We start with a nanobody that lays its CDR3 loop along a strand of its target, a DC1 domain-containing protein from Musaceae.

The nanobody: QWQLVESGGGLVQAGGSLRLSCTASGFTFSTSFMGWYRQTAGNEREWVAFIDSFGGTLYADSVKGRFTISRDNAKNTVYLQMNSLKPEDTAVYYCATDKLPGYIPVDNPDYWGQGTPVTVSS

The target: MTRIRHFTHPNCVLTLTCQQSFICNGCGVAGYGNSYRCNRCDFDLHESCAKCPQSISCSMHCHSLTLTQSGGCRTCSVCCQTTSQLVYQCGPCGFVAHPLCVQGRRC

This is the structural model for those sequences.
Amino acid sequence: MTRIRHFTHPNCVLTLTCQQSFICNGCGVAGYGNSYRCNRCDFDLHESCAKCPQSISCSMHCHSLTLTQSGGCRTCSVCCQTTSQLVYQCGPCGFVAHPLCVQGRRC
Amino acid sequence: QWQLVESGGGLVQAGGSLRLSCTASGFTFSTSFMGWYRQTAGNEREWVAFIDSFGGTLYADSVKGRFTISRDNAKNTVYLQMNSLKPEDTAVYYCATDKLPGYIPVDNPDYWGQGTPVTVSS
């Protein structure tokens, strides 16, 4: 059983758990199947959200994007939907995106 | 590129104390999650303690109240203060981390030090 520690929920071990559905507490988007979960706290992360690199480059923006925890209440530059706490951003440029939108998944 | 070097192990009598150090290089230490693990002869490595990038800590039940993990980001160093040592604490102690920021697999992190042996005599 895969178990991790993650900065979005550092006080508990998250265990890879198969579920029919969940809401990711990192990005705020629904997920299906596997999540990294703390049952006690009712906390879930997408596998892809748990494994976000600190910085990425993608074809949608000419600068590096940095993973940031406080990106909620903004508009994703890729899908135009509201972001949650976990985003990739280029602060100087104002580009903000869901982790799933820049890691090869579009909303 | 990524390197972890443990030190501070040795021989100590039961009830004694040791302080282990682990110095990191080749990665961004301030965003890393760090863990201490130990391995007794003939067994798999087991988790002992974690410290997150914010200084928050978590301990295995077998060491709670006796061991304290801490970090000094200026020195790229994580510590394990081991008090009230028991013969059962005899093991090779390893520090470990993962390539991803703010993330560490509990059972099998990607990066390990060489280990520092600790022997607790009765």

All structures and binding effects here are computed, not measured. Numbering runs sequentially along each chain, without an antibody scheme.

In CDR3, Gly102, Ile104 and Val106 form backbone hydrogen bonds with target Phe7, Arg5 and Arg3, respectively. The binder's Tyr103 sits between that strand and a helix, and its Asp107 makes a salt bridge with target Arg3. Phe33 from CDR1 joins Phe50 and Leu58 from CDR2 around target Arg5.

Our first mutant is T31I+P105D. Thr31 grazes target Gln54, and Pro105 brushes target Arg3 and Ile4. Following these mutations, the complex is predicted to be more stable. Ile31 rests against target Gln54, Thr68 and Leu86 while Asp105 stays peripheral, so added nonpolar packing may be the reason. This becomes our working design.

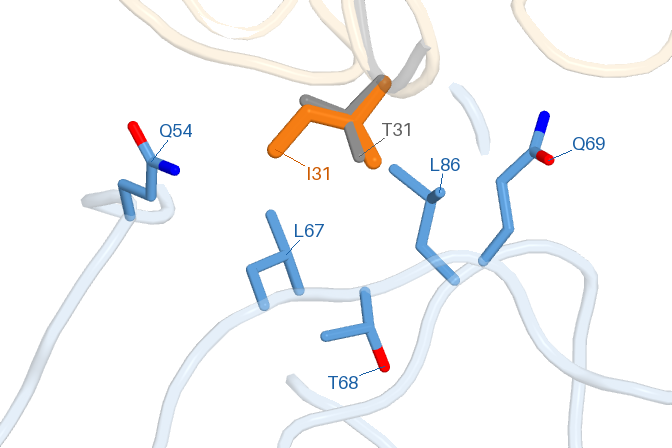
T31I near target Gln54, Thr68 and Leu86, with the old binder overlaid on the new pose, the old side chain gray, the new one orange and target residues blue. Each close-up shows one of several predicted models, with close polar atoms joined by dashes; the discussion ignores those that don't recur across predictions.

Next comes F33W+L100Q. Phe33 lies against target Arg5, His6 and Phe7, and Leu100 against target Lys51. The mutant is predicted to associate far less readily than the working design. No reliable pose emerges, so crowding by tryptophan is only a guess. We keep neither mutation.

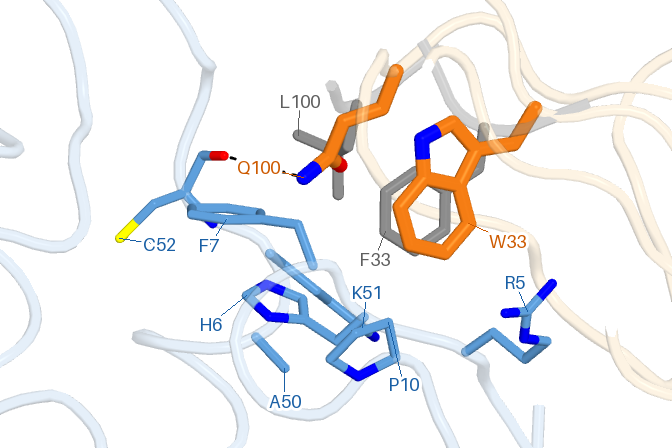
F33W+L100Q with target Arg5, His6, Phe7 and Lys51.

Here we examine L58W+Y103K. Leu58 touches target Arg5, and Tyr103 meets target Ile4, His6 and Ala50. Predicted binding is greatly diminished, and we discard the pair. The binder's placement is uncertain, but lysine may put a charge where a ring fits, or tryptophan may be too large.

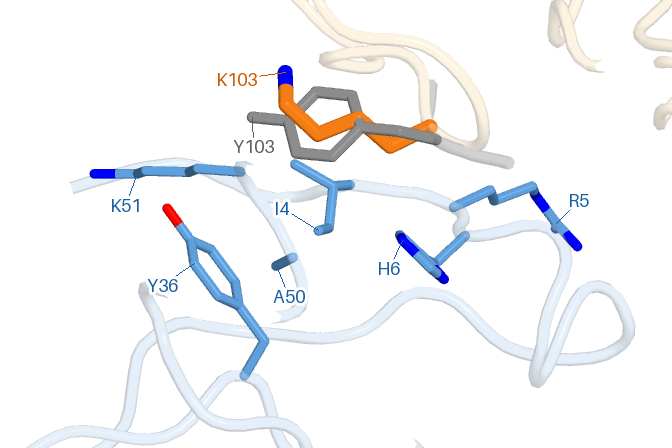
Y103K among target Ile4, His6 and Ala50.

Now take I31S+D105W+V106W. Ile31 contacts target Gln54, Thr68 and Leu86, Asp105 skims the start of the target chain, and Val106 sits against target Arg3, Ile4 and Val13. Afterwards, the modelled complex is far less stable, with no dependable pose. Adjacent tryptophans could disturb the backbone pairing, and serine offers little to pack with. The working design stands.

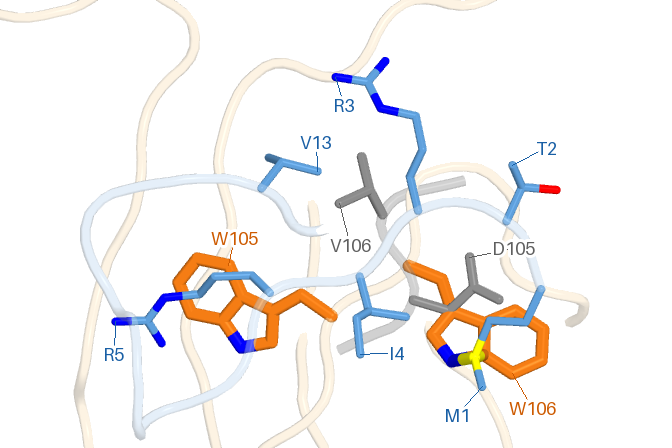
D105W+V106W beside target Arg3, Ile4 and Val13.

L58V+L100D+Y103D changes the leucines touching target Arg5 and Lys51, and the tyrosine on target Ile4, His6 and Ala50. This mutant is expected to associate far less readily, and we leave it. It cannot be placed with confidence, though pulling two carboxylates out of water into packing sites would plausibly be costly.

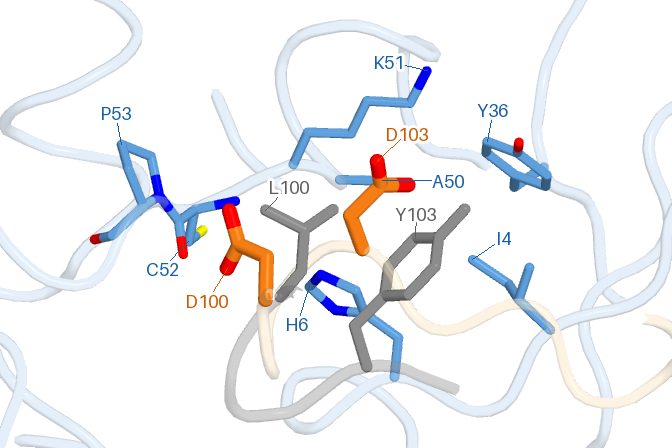
L100D+Y103D, overlaid on the earlier design's pose, near target Ile4, His6 and Lys51.

Consider F33Y+G102F+V106I. Phe33 covers target Arg5 through Phe7, while Gly102 and Val106 pair with the target backbone. Computed binding falls sharply, so none is kept. Yet both backbone bonds survive, Tyr33 hydrogen-bonds to the backbone of target Phe7, Phe102 leans on that same residue, and Ile106 reaches target Arg5. These contacts do not explain the loss.

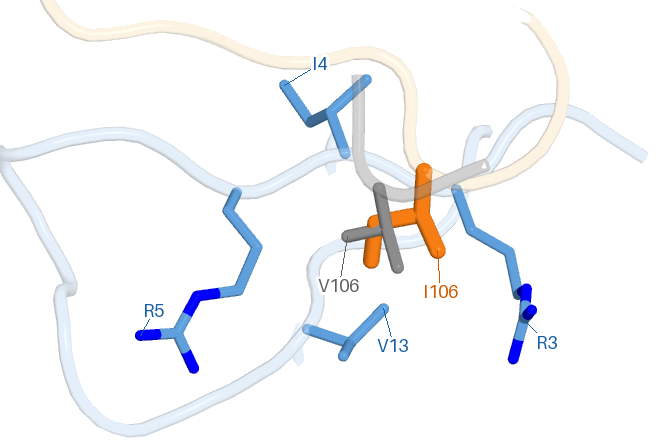
V106I with target Arg3, Ile4, Arg5 and Val13.

In S30N+F54L, we replace a serine whose backbone bonds to target Gln69 and a phenylalanine resting on target Gln85. The predicted complex is about equally stable. Both contacts persist, probably because the backbone bond needs no particular side chain and leucine can stand in for the ring. We stay with the working design.

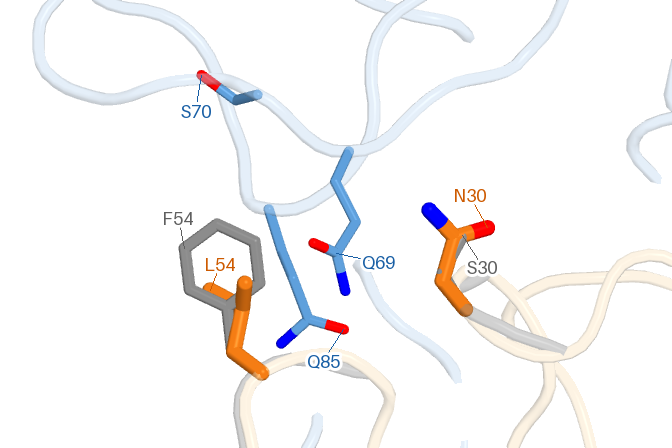
S30N+F54L near target Gln69, Ser70 and Gln85.

F50D+F54Y+G56R lies entirely in CDR2. Phe50 touches target Arg5, Phe54 touches target Gln85, and Gly56 has no steady partner. The mutant is predicted to associate more readily. Asp50 forms a salt bridge with target Arg5, Arg56 bonds to the backbone of target Phe7 and lies against Pro10, and Tyr54 only brushes the target. Charge pairing is a plausible reason, although the mutations arrive together. All three carry forward.

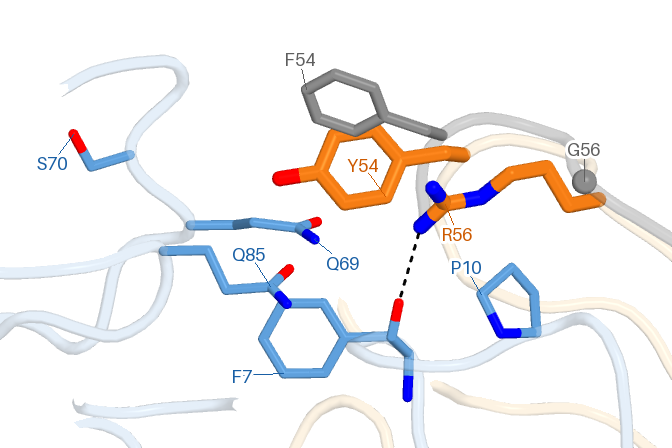
F54Y+G56R with target Phe7, Pro10, Gln69 and Gln85.

We turn to S32L+F33T. Ser32 makes no lasting contact, and Phe33 now touches target Arg5 and His6. Predicted binding is enhanced. Neither new residue holds the target, but binder Tyr54 gains a hydrogen bond to target Gln69, and binder Pro101 reaches target Leu67. Perhaps the reshaped CDR1 lets neighbouring loops settle. Both mutations join the working design.

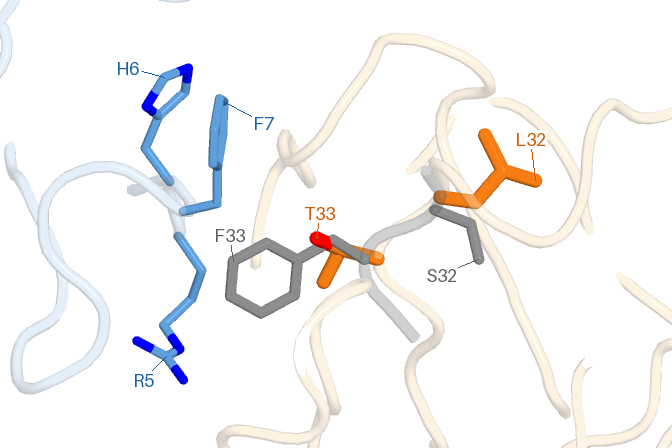
S32L+F33T near target Arg5, His6 and Phe7.

I31T+D50F restores two starting residues, where Ile31 meets target Gln54 and Asp50 pairs with target Arg5. Following this, the complex is computed to be less stable. Thr31 scarcely reaches its partner, and Phe50 keeps the packing without the salt bridge. Either loss could matter, and we retain Ile31 and Asp50.

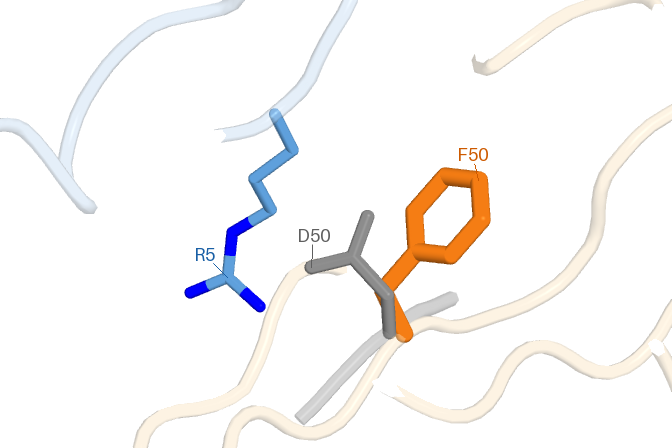
D50F beside target Arg5.

With D52V+Y103Q, we change an aspartate grazing target Phe7 and Pro10, and the tyrosine now nestled against target Ile4, His6, Ala50 and Lys51. The mutant is predicted to associate far less readily. Val52 packs more closely, but Gln103 touches only target Met1 and His6, and binder Tyr54 and Arg56 lose their hydrogen bonds. Vacating the ring's site probably contributes. We keep neither.

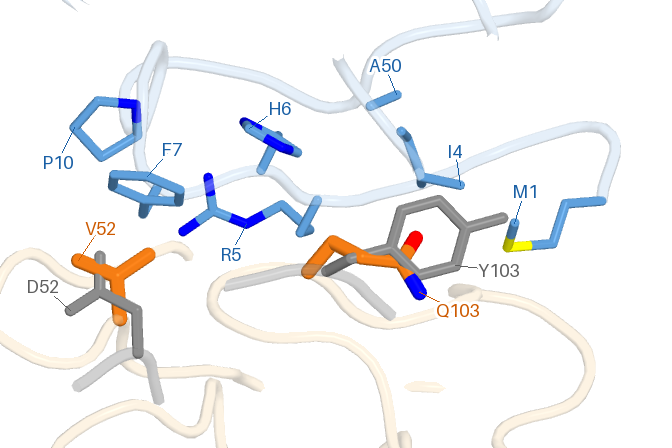
D52V+Y103Q with target Met1, His6, Phe7 and Pro10.

Here is L100M+Y103V. Leu100 leans on target Lys51, and Tyr103 spans the target's strand and helix. Modelled binding is diminished. Met100 preserves its contact, while Val103 holds target Ile4 and His6 but misses Ala50 and Lys51. Valine seems too short to bridge the gap, and the working design is unchanged.

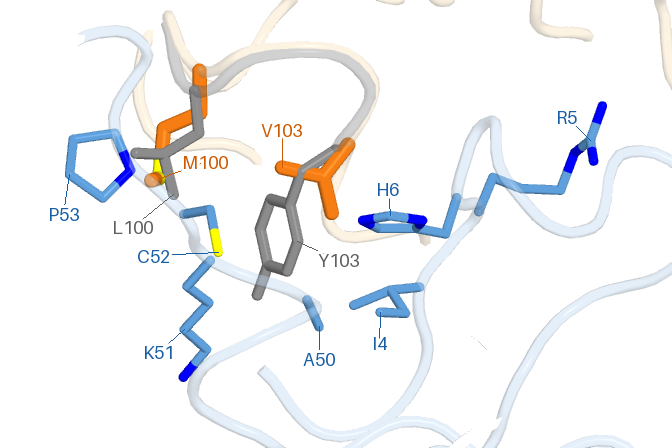
L100M+Y103V among target Ile4, His6, Ala50 and Lys51.

Y103L+I104Q alters that bridging tyrosine and Ile104, which both bonds to and lies against target Arg5. The resulting complex is predicted to be far less stable, and we pass over it. Leu103 misses target Ala50, Gln104 keeps only its backbone bond, and binder Ile31, Tyr54 and Pro101 also lose contacts. A poorer CDR3 fit may shift the whole interface.

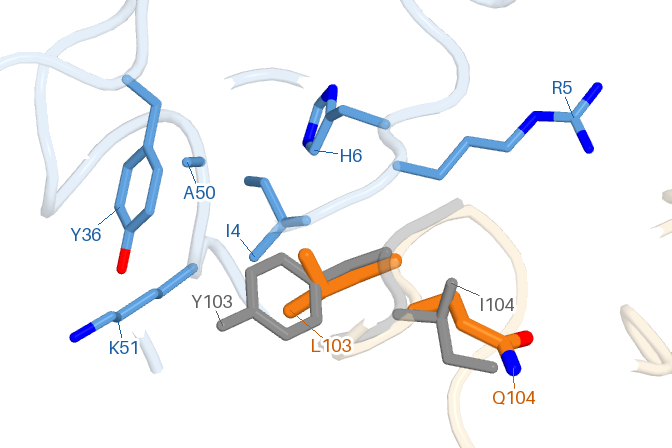
Y103L+I104Q with target Ile4, Arg5, His6 and Ala50.

Next is I31Y+P101S. Ile31 touches target Gln54, and Pro101 fits against target Pro53, Gln54 and Leu67. We get a mutant predicted to associate less readily. Both new residues touch target Gln54, but Ser101 loses the proline's other partners, suggesting that the compact nonpolar ring suits this patch. Neither mutation stays.

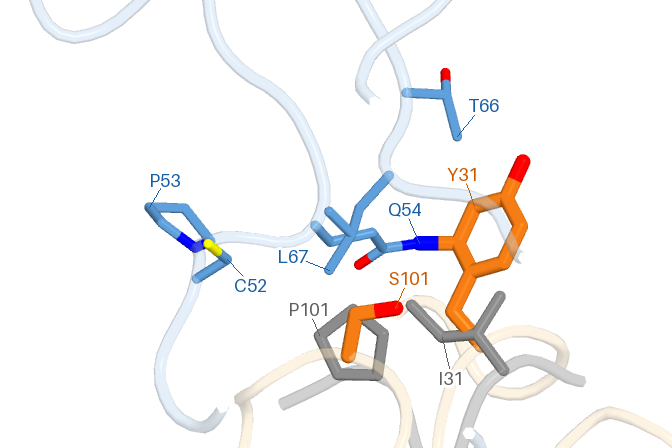
I31Y+P101S near target Pro53, Gln54 and Leu67.

Now we examine P101K+D107Y, replacing that same proline and the aspartate paired with target Arg3. Computed binding is weakened. Lys101 hydrogen-bonds to target Gln54 and touches Phe7 and Leu67, but leaves Pro53. Tyr107 packs and hydrogen-bonds with target Arg3, which may not repay the lost salt bridge. We set both aside.

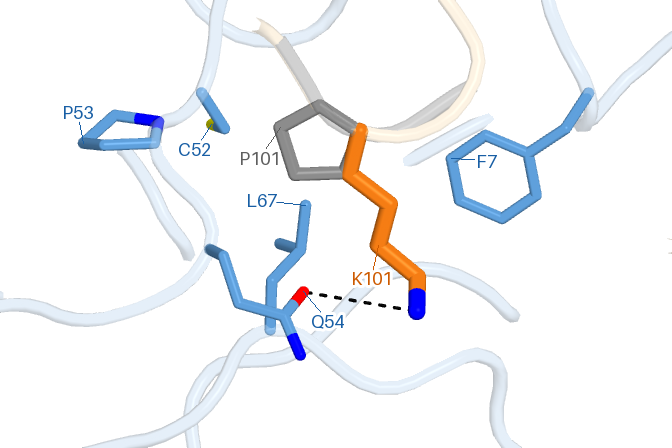
P101K with target Phe7, Pro53, Gln54 and Leu67.

R56G+Y103F removes the arginine contacting target Phe7 and Pro10, and takes the hydroxyl off the ring between the target's strand and helix. Following this, predicted stability is about the same. Phe103 keeps all the tyrosine's partners, so the ring appears to be what counts. Gly56 loses the arginine's hydrogen bond, perhaps offset by binder Asp52 and Leu58 settling on target Phe7 and Cys12. The working design stays as it is.

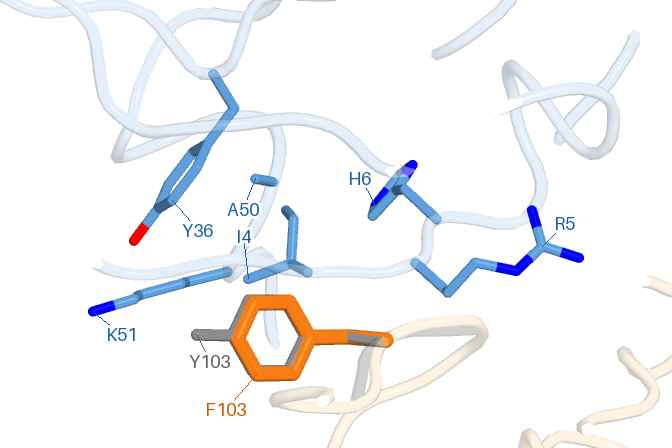
Y103F among target Ile4, His6, Ala50 and Lys51.

In D52W+I104L+D105S, the outgoing aspartates only skim the target, while Ile104 holds target Arg5. This mutant is expected to associate far less readily, and we drop it. Trp52 spreads over target Arg5, His6 and Phe7, but binder Asp50 and Leu104 do not pack against that arginine, and binder Tyr54 and Arg56 lose their earlier hydrogen bonds. The large indole may displace its neighbours.

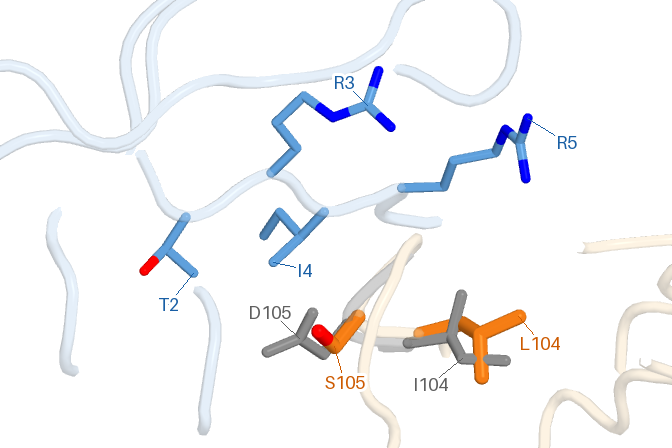
I104L+D105S beside target Arg3, Ile4 and Arg5.

Consider I31T+Y103F, with Ile31 on target Gln54 and Tyr103 on target Ile4, His6, Ala50 and Lys51. Predicted binding is diminished, so neither is adopted. Phe103 again keeps the ring's contacts, while Thr31 hardly reaches the target and binder Tyr54 loses its hydrogen bond. Since Y103F was tolerated alongside R56G, I31T is the likelier cause.

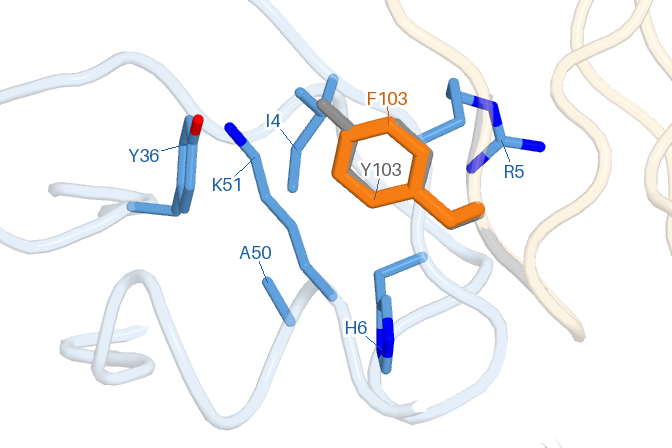
Y103F with target Ile4, His6, Tyr36, Ala50 and Lys51.

The best design overall is therefore T31I+S32L+F33T+F50D+F54Y+G56R+P105D, predicted to bind far better than the start, with a confidently modelled interface.

Its sequence: QWQLVESGGGLVQAGGSLRLSCTASGFTFSILTMGWYRQTAGNEREWVADIDSYGRTLYADSVKGRFTISRDNAKNTVYLQMNSLKPEDTAVYYCATDKLPGYIDVDNPDYWGQGTPVTVSS

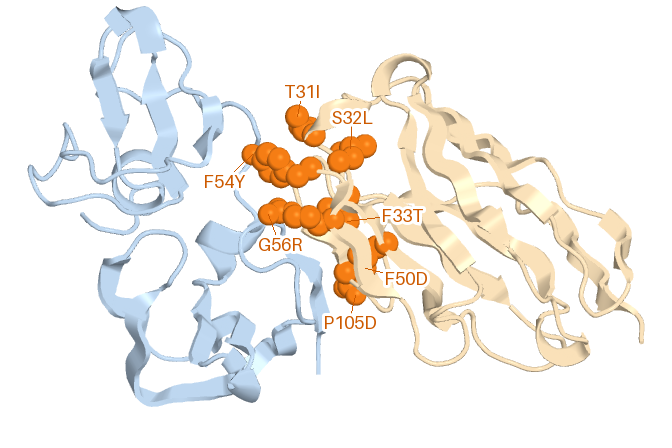
The whole final complex, with the target pale blue, the binder pale orange and side chains that differ from the start as orange spheres.

So what does this target want? The predictions favor a CDR3 whose backbone pairs with target Phe7, Arg5 and Arg3 through Gly102, Ile104 and Val106. They favor an aromatic ring at binder position 103, tyrosine or probably phenylalanine, reaching from strand to helix, and acidic side chains at 50 and 107 facing target Arg5 and Arg3. Around this core, the binder's Ile31, Leu100 and Pro101 supply nonpolar packing, and its Tyr54 and Arg56 add hydrogen bonds that seem more dispensable. A small residue at binder position 33 does well together with leucine at 32.

What to avoid is less certain, since every mutant combines changes. On the binder, the predictions go against charged or nonaromatic residues at 103, threonine at 31, replacements for Pro101 or Ile104, and bulky aromatics at 52, 102, 105 or 106, even where these add contacts.